# Designing a Minibinder Against the Heat Shock Protein HspQ

HspQ is a heat shock protein found in bacteria, and the chain used here may be only one domain of it. The binder is a minibinder of 71 residues, built mostly from helices. Each mutant below alters the baseline, meaning the best design so far, and replaces it only if its predicted affinity is higher. Structures and binding outcomes alike are computer estimates; nothing here has been measured in a laboratory.

Target sequence: MPDPEQLPHLLKLIDDDSEGVRRAVAKALSSFGPTLEQALTQLTEPPDEAQMQLIRELLAAHKDELPVSESVETATTEALFTPGQLVRHRRYDYRGVVVAFDLTCQAEDEWYLGNSTQPERSQPWYHVLVHGSHQVTYAAQTSLDEDDSGEQVFHPLVPHLFSSFDGGQYVRNDEPWPDS

Starting binder sequence: NLFDRLPRRTRMMGRIMQEIIKELEERGFLSERDREALRIFREFVREARRGGSERVFRRLYREFQRIMFGQ

Backbone model:
């Protein structure tokens, strides 16, 4: 876990003559991830514009050696799936139909931390009616793929939530999916 | 159906909970969380039979969602 008290010490070293020192500083700064700039602005002596530019250059110069957030490349805030669309779960290999979604995870931390993979919360999350079962799941966008099978989903709620199936997807009817 | 007399939104709440409970019962065992969800569903059914209030239905549904989906 990164220690914000280390930031003032790291700032003294961002322009060090040694490439090895600058590489170590870049690695340490990058461990803060997306919170780095906020943490820097909250210091007693925040970096000035020249220091901020040096930090950006330092991180850019060592980008290939820096840790990558586990979900940055695959997480988005834009919904990739819509209600009625067929999906398949990458890990558990079930298929189903999307009935509703949230733009960010609405689950409490306790539930979320109980998941085996803990996908990024700040991406769309989908309510899915699972084919061949009574099950309803709540899955992150990065856990799902499009299902190109063109096959219907057998779930008892389907007749109550959809009006038609055509071209490999369902059309929602006007019955609500209740908010929590 | 148990929920036919309910307003449209409340009826869907009942249908959703009913299917989730059926899935849990088919698994052959219930955790403590599952048993709490079942108790909430039973209270929802009792409220529906009494011609109860939307406020109570929404509270029970919220509690069920919190248990099952953390919401």
């Amino acid at each position: 876990m990164p220690d914000p008290e280390q930031l003032p010490h790291l700032l003294k070293l961002i322009d060090d003559d040694s490439e090895g020192v600058r590489r170590a500083v870049a690695k340490a700064l990058s461990s803060f991830g997306p919170t780095l700039e906020q943490a820097l602005t909250q210091l007693t002596e925040p970096p000035d514009e020249a220091q901020m530019q040096l930090i950006r250059e330092l991180l850019a110069a060592h980008k290939d050696e820096l840790p990558v957030s586990e979900s940055v490349e695959t997480a988005t805030t834009e919904a990739l799936f819509t209600p009625g669309q067929l999906v398949r779960h990458r890990r558990y290999d079930y298929r189903g139909v999307v009935v509703a979604f949230d733009l960010t995870c609405q689950a409490e931390d306790e539930w979320y931390l109980g998941n085996s993979t803990q996908p990024e919360r700040s991406q769309p999350w989908y309510h899915v009616l699972v084919h061949g079962s009574h099950q309803v799941t709540y899955a992150a966008q990065t856990s799902l793929d499009e299902d190109d099978s063109g096959e219907q989903v057998f779930h008892p709620l389907v007749p109550h939530l959809f009006s038609s199936f055509d071209g490999g997807q369902y059309v929602r009817n006007d019955e609500p999916w209740p908010d929590s | 159906n148990l929920f036919d007399r309910l307003p449209r939104r409340t009826r869907m709440m009942g249908r959703i909970m009913q299917e989730i409970i059926k899935e849990l019962e088919e698994r052959g065992f219930l955790s403590e969380r599952d048993r709490e969800a079942l108790r909430i569903f039973r209270e929802f059914v009792r409220e529906a039979r009494r011609g109860g209030s939307e406020r109570v239905f929404r509270r029970l549904y919220r509690e069920f969602q919190r248990i099952m989906f953390g919401q």

The target site has three neighboring parts. One is a loop running from D174 to S180, which mixes acids (D174, E175, D179) with P176, W177 and P178. The second runs from P156 to L161 and offers P156, L157, H160 and L161. The third is the stretch around H134, Q135 and V136. In the starting model, the binder's helix 1 lies across all three, while helix 3 and the tail after it reach P178, S180, E108 and the V136 region.

## Mutant 1: E19→K / K22→F

Both positions are on helix 1. In the baseline, E19 hydrogen-bonds to the target's H134 and packs against P156 and L157, while K22 rests on H134. The first replacement turns an acid into a base, and the second turns a base into an aromatic ring.

Predicted affinity falls sharply, and the baseline stands. The model no longer places this binder with any confidence, so there are no new contacts to read. Losing the acid that bonds to H134 may contribute, but the two replacements can't be separated.

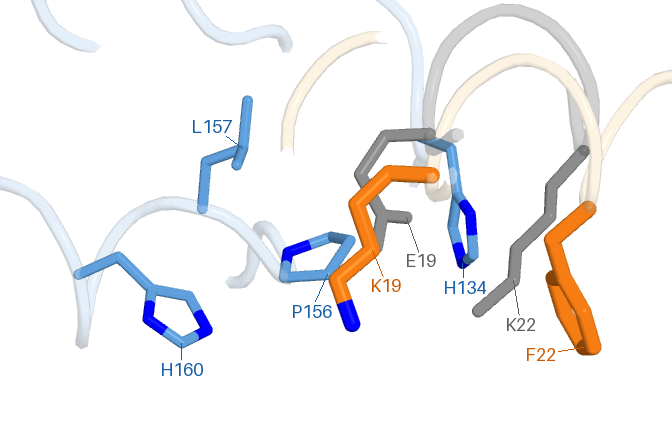
E19→K and K22→F on the binder (old side chains gray, new ones orange), with the target's H134, P156, L157 and H160 in blue. Throughout, dashed lines are the polar contacts of just the one model drawn; a bond that most other predictions lack is treated as absent in the text.

## Mutant 2: I20→V / E23→D

Each replacement shortens a helix 1 side chain by one carbon and keeps its character. I20 packs on the target's V136. The side chain of E23 hydrogen-bonds to the backbone of H134 and also packs on H134 and Q135.

This time predicted affinity falls, though less steeply, and the baseline is kept. V20 only grazes H134 and V136. D23 still packs on H134 and Q135 but loses the hydrogen bond. The likely reason is reach: both new side chains are a little too short.

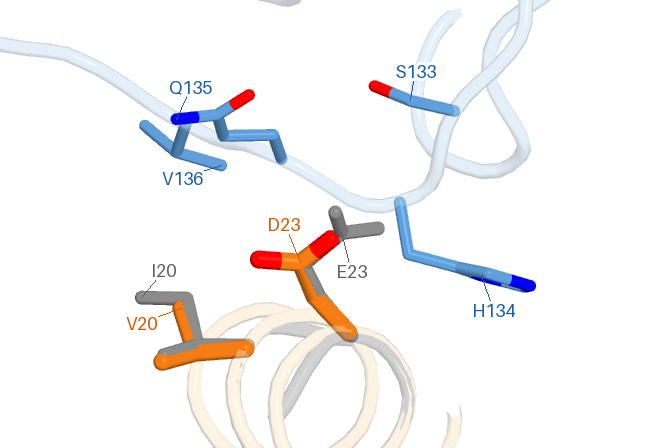
I20→V and E23→D beside the target's S133, H134, Q135 and V136.

## Mutant 3: R15→P / K22→F / R62→K

R15, in the middle of helix 1, hydrogen-bonds to the target's H160 and packs on it. K22 rests on H134, and R62 on helix 3 packs on S180. The last replacement keeps the positive charge; the first puts a proline inside a helix.

The result is a sharp fall in predicted affinity, again without a dependable placement, and the baseline doesn't change. Proline disrupts helices, so P15 is a plausible main cause, though K22→F is also present here, as it was in mutant 1.

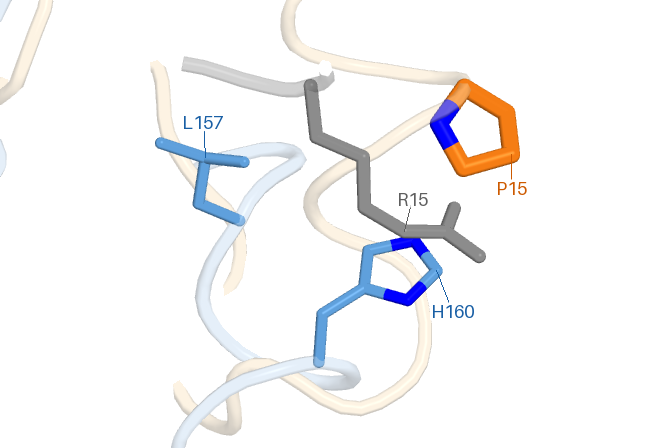
R15→P near the target's L157 and H160, with the mutant laid onto the earlier design's pose.

## Mutant 4: I16→S / E23→L

I16 sits on helix 1 against the target's W177 and P178. E23 bonds through its side chain to the backbone of H134 and packs on H134 and Q135. One replacement puts a small polar group where a greasy one was; the other does roughly the reverse.

Predicted affinity falls sharply, the model finds no trustworthy pose, and the baseline remains. Both changes run against their surroundings: serine offers little to a tryptophan and a proline, and leucine's side chain cannot hydrogen-bond. Which matters more is unknown.

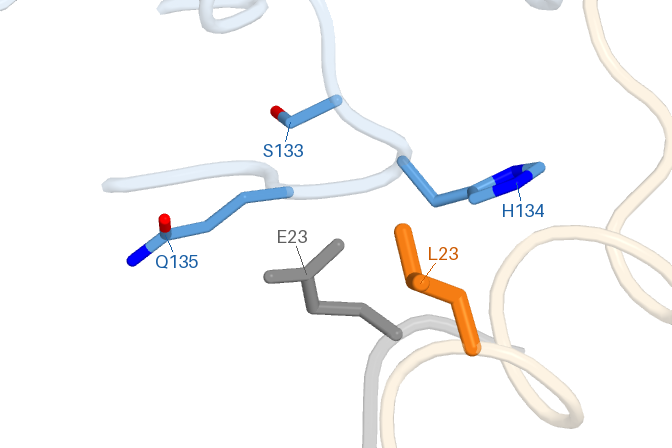
E23→L near the target's S133, H134 and Q135, with the mutant laid onto the earlier design's pose.

## Mutant 5: M13→W / R27→T / Q71→N

M13 packs on the target's P178 from helix 1. R27, further along the same helix, only brushes Q135. Q71, the last residue, packs on Q106 and Y138. The replacements add bulk at 13, remove a charge at 27 and shorten the side chain at 71.

Here too predicted affinity drops sharply, and the baseline holds. With no reliable pose, the contacts can't explain the result. Tryptophan's extra bulk at position 13 is one possible cause.

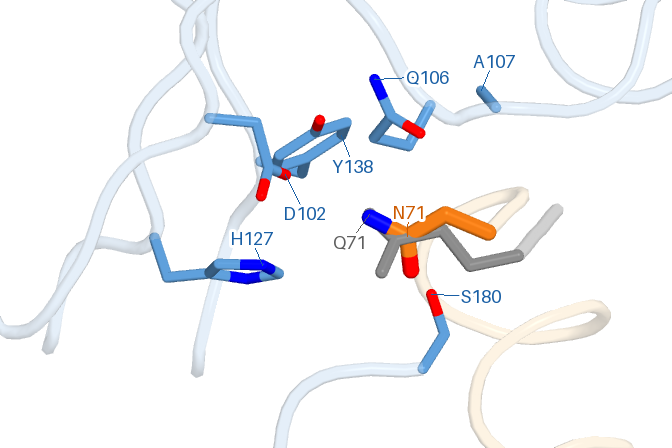
Q71→N at the end of the binder, with the target's D102, Q106, A107, H127, Y138 and S180.

## Mutant 6: E36→Q / Y61→W / G70→P

E36, on helix 2, has no steady contact with the target. Y61, on helix 3, packs on P178. G70, in the tail, pairs backbone to backbone with E108.

Predicted affinity rises, so this mutant becomes the new baseline, carrying Q36, W61 and P70. W61 keeps P178 and adds a side-chain hydrogen bond to the backbone of D179. P70 packs on T137 and pairs through its backbone with Y138. Elsewhere, R9 gains a salt bridge with D179 and a bond to the backbone of W177, and I16 reaches L157. In exchange, M12 loses H160, I20 loses V136, and E19 loses its side-chain bond to H134. The larger, still aromatic W61 probably helps, but P70 arrives with it. Q36 touches nothing.

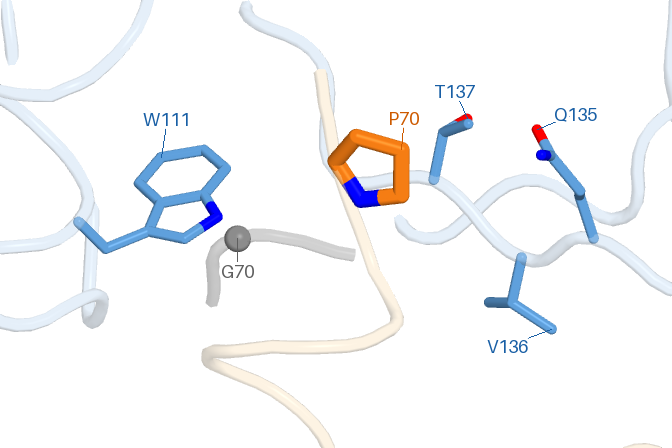
G70→P near the target's W111, Q135, V136 and T137, with the old binder laid onto the new pose.

## Mutant 7: R9→E / R15→K / Q71→R

In the new baseline, R9 packs on P176, bonds to the backbone of W177 and forms a salt bridge with D179. R15 packs on H160. Q71 packs on W111 and N115, bonds through its side chain to T117 and through its backbone to Y94.

Predicted affinity falls, and the baseline is unchanged. E9 packs on P178 and bonds to the backbone of D179, but its negative charge now sits close to that residue's own. K15 still packs on H160, and R71 stays on W111 and N115, adding G114 and a bond to the backbone of W111. The clearest suspect is E9, where attraction gives way to repulsion.

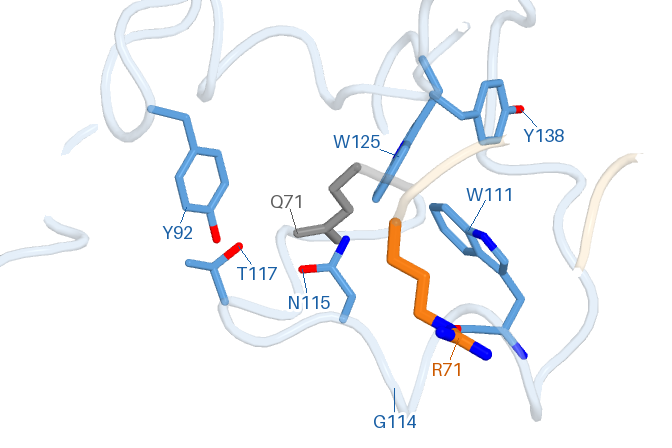
Q71→R among the target's Y92, W111, G114, N115, T117, W125 and Y138.

## Mutant 8: N1→S / E19→I

N1 is at the very start of the chain and touches nothing steadily. E19 now packs on L157, and its backbone, not its side chain, bonds to H134. The replacement at 19 trades an acid for a greasy, branched side chain.

Predicted affinity rises, and the baseline now takes on S1 and I19. I19 packs on P156, L157 and H160. The whole pose shifts: R15 leaves H160 for a salt bridge with E175, M12 swaps L161 for P176, I20 packs on H134, and R8 loses its salt bridge with D174. The likely reason is that a greasy side chain suits P156 and L157 better than a charged one. S1, like N1, has no steady contact.

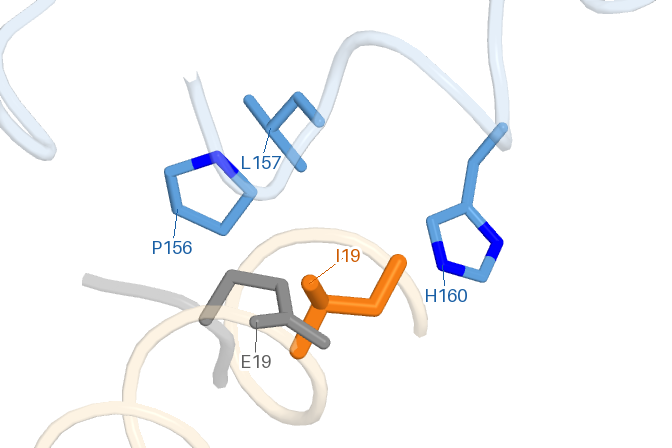
E19→I against the target's P156, L157 and H160.

## Mutant 9: I16→F / Q65→H

I16 packs on L157, W177 and P178. Q65, on helix 3, holds D179 with a side-chain hydrogen bond. Both replacements bring in a ring.

The prediction is a sharp fall in affinity, leaving the baseline in place. F16 keeps all three of the old contacts and adds L161, so its contacts show no obvious fault. H65 loses D179 and merely grazes H127 and V136, and the backbone bond from M68 to Q135 disappears. The lost bond to D179 may matter, but the contacts don't fully account for so large a drop.

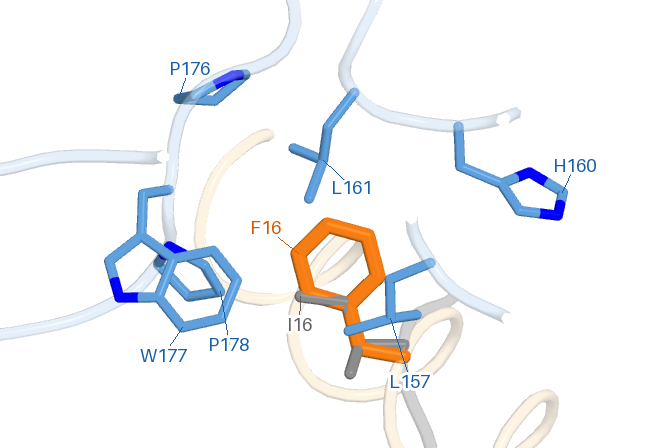
I16→F with the target's L157, H160, L161, P176, W177 and P178.

## Mutant 10: R8→W / Q65→L / Q71→R

R8 packs on P176, and its side chain bonds to the backbone of D174. Q65 bonds to D179. Q71 now bonds to W111 through its backbone. Two of the three replacements remove a polar side chain that holds the acidic loop.

Predicted affinity falls sharply, with no credible placement, and the baseline survives. W8 lacks arginine's positive charge and L65 cannot hydrogen-bond, so a weaker grip on that loop is a reasonable inference, though not one that divides the blame.

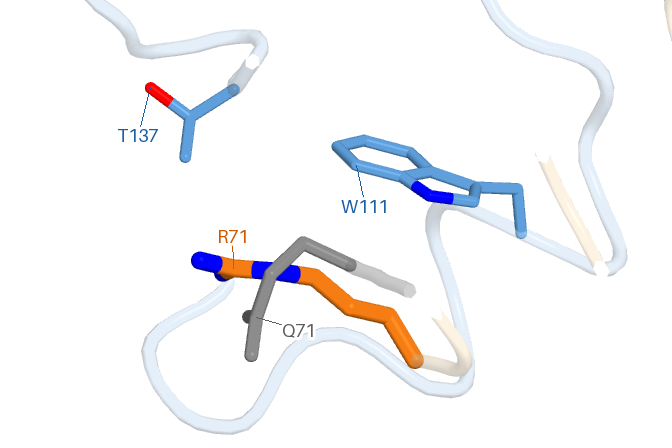
Q71→R near the target's W111 and T137, with the mutant laid onto the earlier design's pose.

## Mutant 11: R15→Q / I16→M / F69→D

R15 forms its salt bridge with E175, I16 packs on L157, W177 and P178, and F69, in the tail, packs on Q135 and V136. The replacements remove a charge, exchange one greasy side chain for another, and turn an aromatic ring into an acid.

Predicted affinity is essentially unchanged, so the baseline stays. Q15 has no steady contact. M16 keeps its three partners and adds L161. D69 moves to T137 and bonds to the backbone of Y138. M68 packs on H134 and trades its backbone bond to Q135 for one with V136, while M12 loses P178. Gains and losses may simply offset each other.

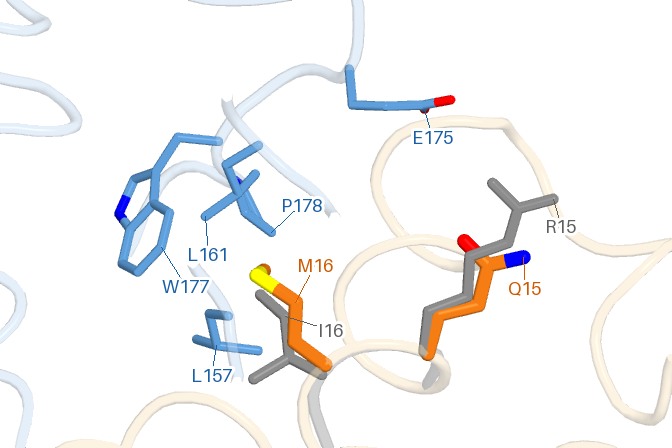
R15→Q and I16→M with the target's L157, L161, E175, W177 and P178.

## Mutant 12: R9→P / I19→W / L24→H

R9 packs on P176, and its side chain bonds to the backbones of W177 and S180. I19 covers P156, L157 and H160, and L24 packs on H134. All three are on helix 1.

Predicted affinity falls sharply, the pose can't be trusted, and the baseline is retained. Proline has neither the charge nor the hydrogen-bonding side chain of R9, which may be part of the cause. The effects of W19 and H24 can't be told apart from it.

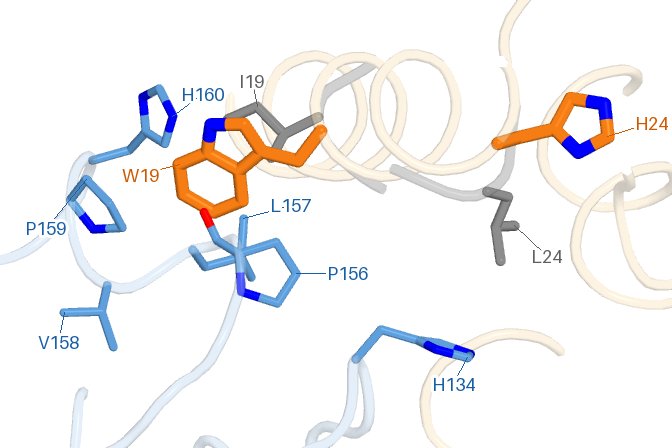
I19→W and L24→H near the target's H134, P156, L157, V158, P159 and H160, with the mutant laid onto the earlier design's pose.

## Mutant 13: I19→Y / M68→Q / F69→P

I19 packs on P156, L157 and H160. M68, near the end of helix 3, bonds to Q135 through its backbone, and F69 packs on Q135 and V136.

Predicted affinity falls, and the baseline carries on. Y19 keeps L157 and H160 but loses P156. Q68 only grazes W111, Q135 and V136, without the backbone bond, and P69 touches Q135 alone. The pose shifts, bringing P70 onto G114 and N115 and the backbone of Q71 to Y92. Reduced greasy contact at 19 and 69 is a likely factor.

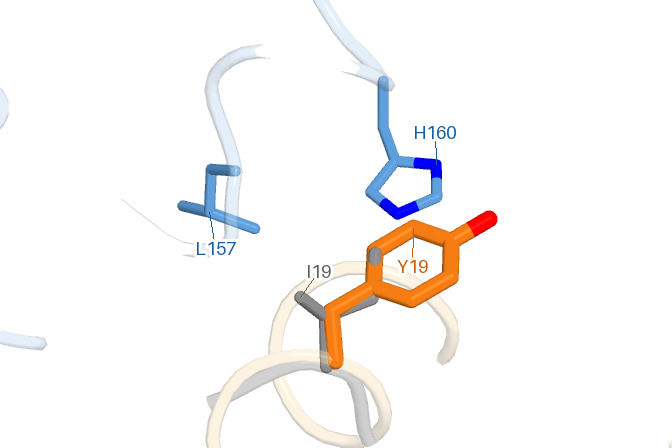
I19→Y near the target's L157 and H160, with the old binder laid onto the new pose.

## Mutant 14: M12→N / M68→L / Q71→F

M12, on helix 1, packs on E175, P176 and P178. M68 and Q71 use their backbones to bond to Q135 and W111 respectively.

Predicted affinity falls sharply; the baseline is kept. N12 packs on H160 and bonds to it and to the backbone of P176, but no longer packs on the two prolines. L68 just skims Q135, and F71 packs on W111 and N115. R8 gains packing on D174, and R15 on H160. Asparagine is shorter and more polar than methionine, which probably suits the prolines less.

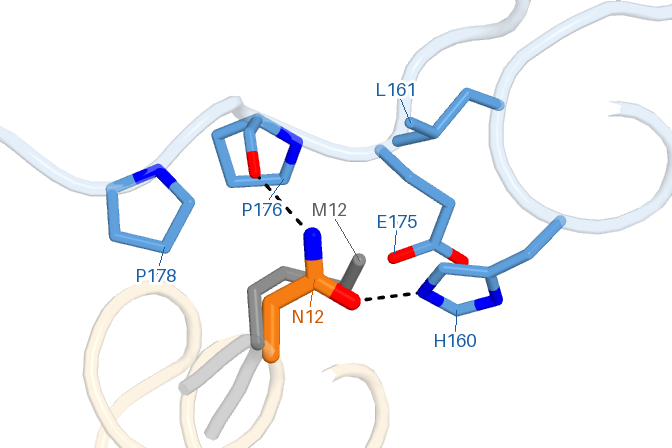
M12→N among the target's H160, L161, E175, P176 and P178.

## Mutant 15: G14→A / R15→F / R33→K

G14 and R33 have no steady target contacts, while R15 holds E175 in a salt bridge. The notable replacement is a charged side chain giving way to an aromatic one.

Predicted affinity falls, and the baseline is not replaced. F15 packs on H160 but cannot form a salt bridge. I20 loses L157, while the side chain of Q71 gains bonds to the backbones of W111 and N115. A14 and K33 still touch nothing. Losing the salt bridge is not enough of an explanation, since Q15 lost it too in mutant 11 without a predicted penalty; the contacts leave this one open.

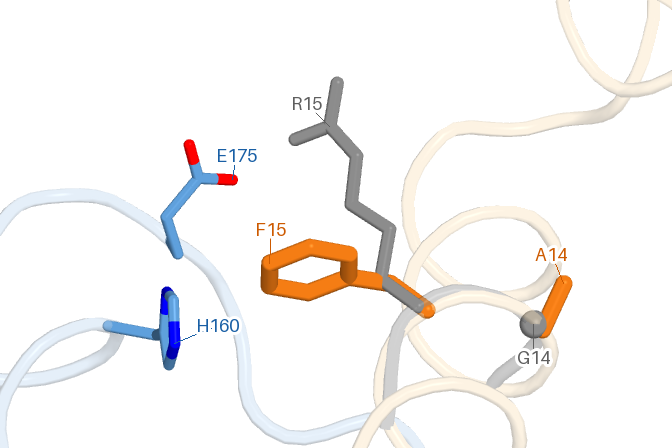
G14→A and R15→F near the target's H160 and E175.

## The Final Design

The best design is mutant 8, which carries S1, I19, Q36, W61 and P70. Its predicted affinity is far higher than the starting design's, and its modelled interface is confident.

Final binder sequence: SLFDRLPRRTRMMGRIMQIIIKELEERGFLSERDRQALRIFREFVREARRGGSERVFRRLWREFQRIMFPQ

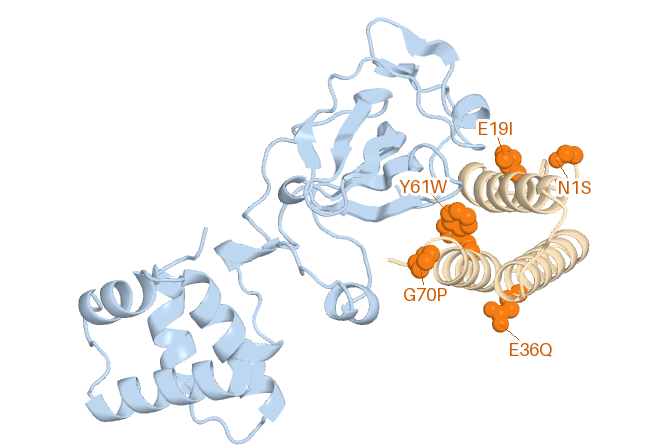
The whole final complex, with the target in pale blue, the binder in pale orange, and the side chains that differ from the start as orange spheres.

## What This Target Wants From a Binder

The predictions favor a helix 1 that is greasy where it meets the target's prolines and L157, and positive where it meets the acidic loop. Position 19 is the most informative: isoleucine on P156, L157 and H160 is favored over glutamate, while the mutants with lysine, tyrosine or tryptophan there all do worse, each alongside other replacements. Position 16 wants a greasy side chain for W177 and P178. Methionine is tolerated, serine appears in a mutant that fares far worse, and phenylalanine does too despite good contacts. Methionine at 12 suits P176 and P178 better than asparagine seems to.

Around D174 and D179, arginine at 8 and 9 looks valuable, and glutamate at 9 is best avoided because it brings like charges together. Position 15 is less clear: its arginine pairs with E175, yet glutamine in its place costs nothing overall in mutant 11. On helix 3, tryptophan at 61 covers P178 and reaches D179, and glutamine at 65 adds a hydrogen bond to D179 that histidine doesn't keep.

Near H134 and Q135, the full length of I20 and E23 seems useful, since trimming both lowers predicted affinity. In the tail, proline at 70 belongs to a favored combination, while position 69 tolerates aspartate in one mutant but sits in a weaker one as proline. Proline within helix 1 is a poor bet, as both mutants that have it lose their predicted pose. Most of these replacements were tried together, so they are leads to test singly, not settled rules.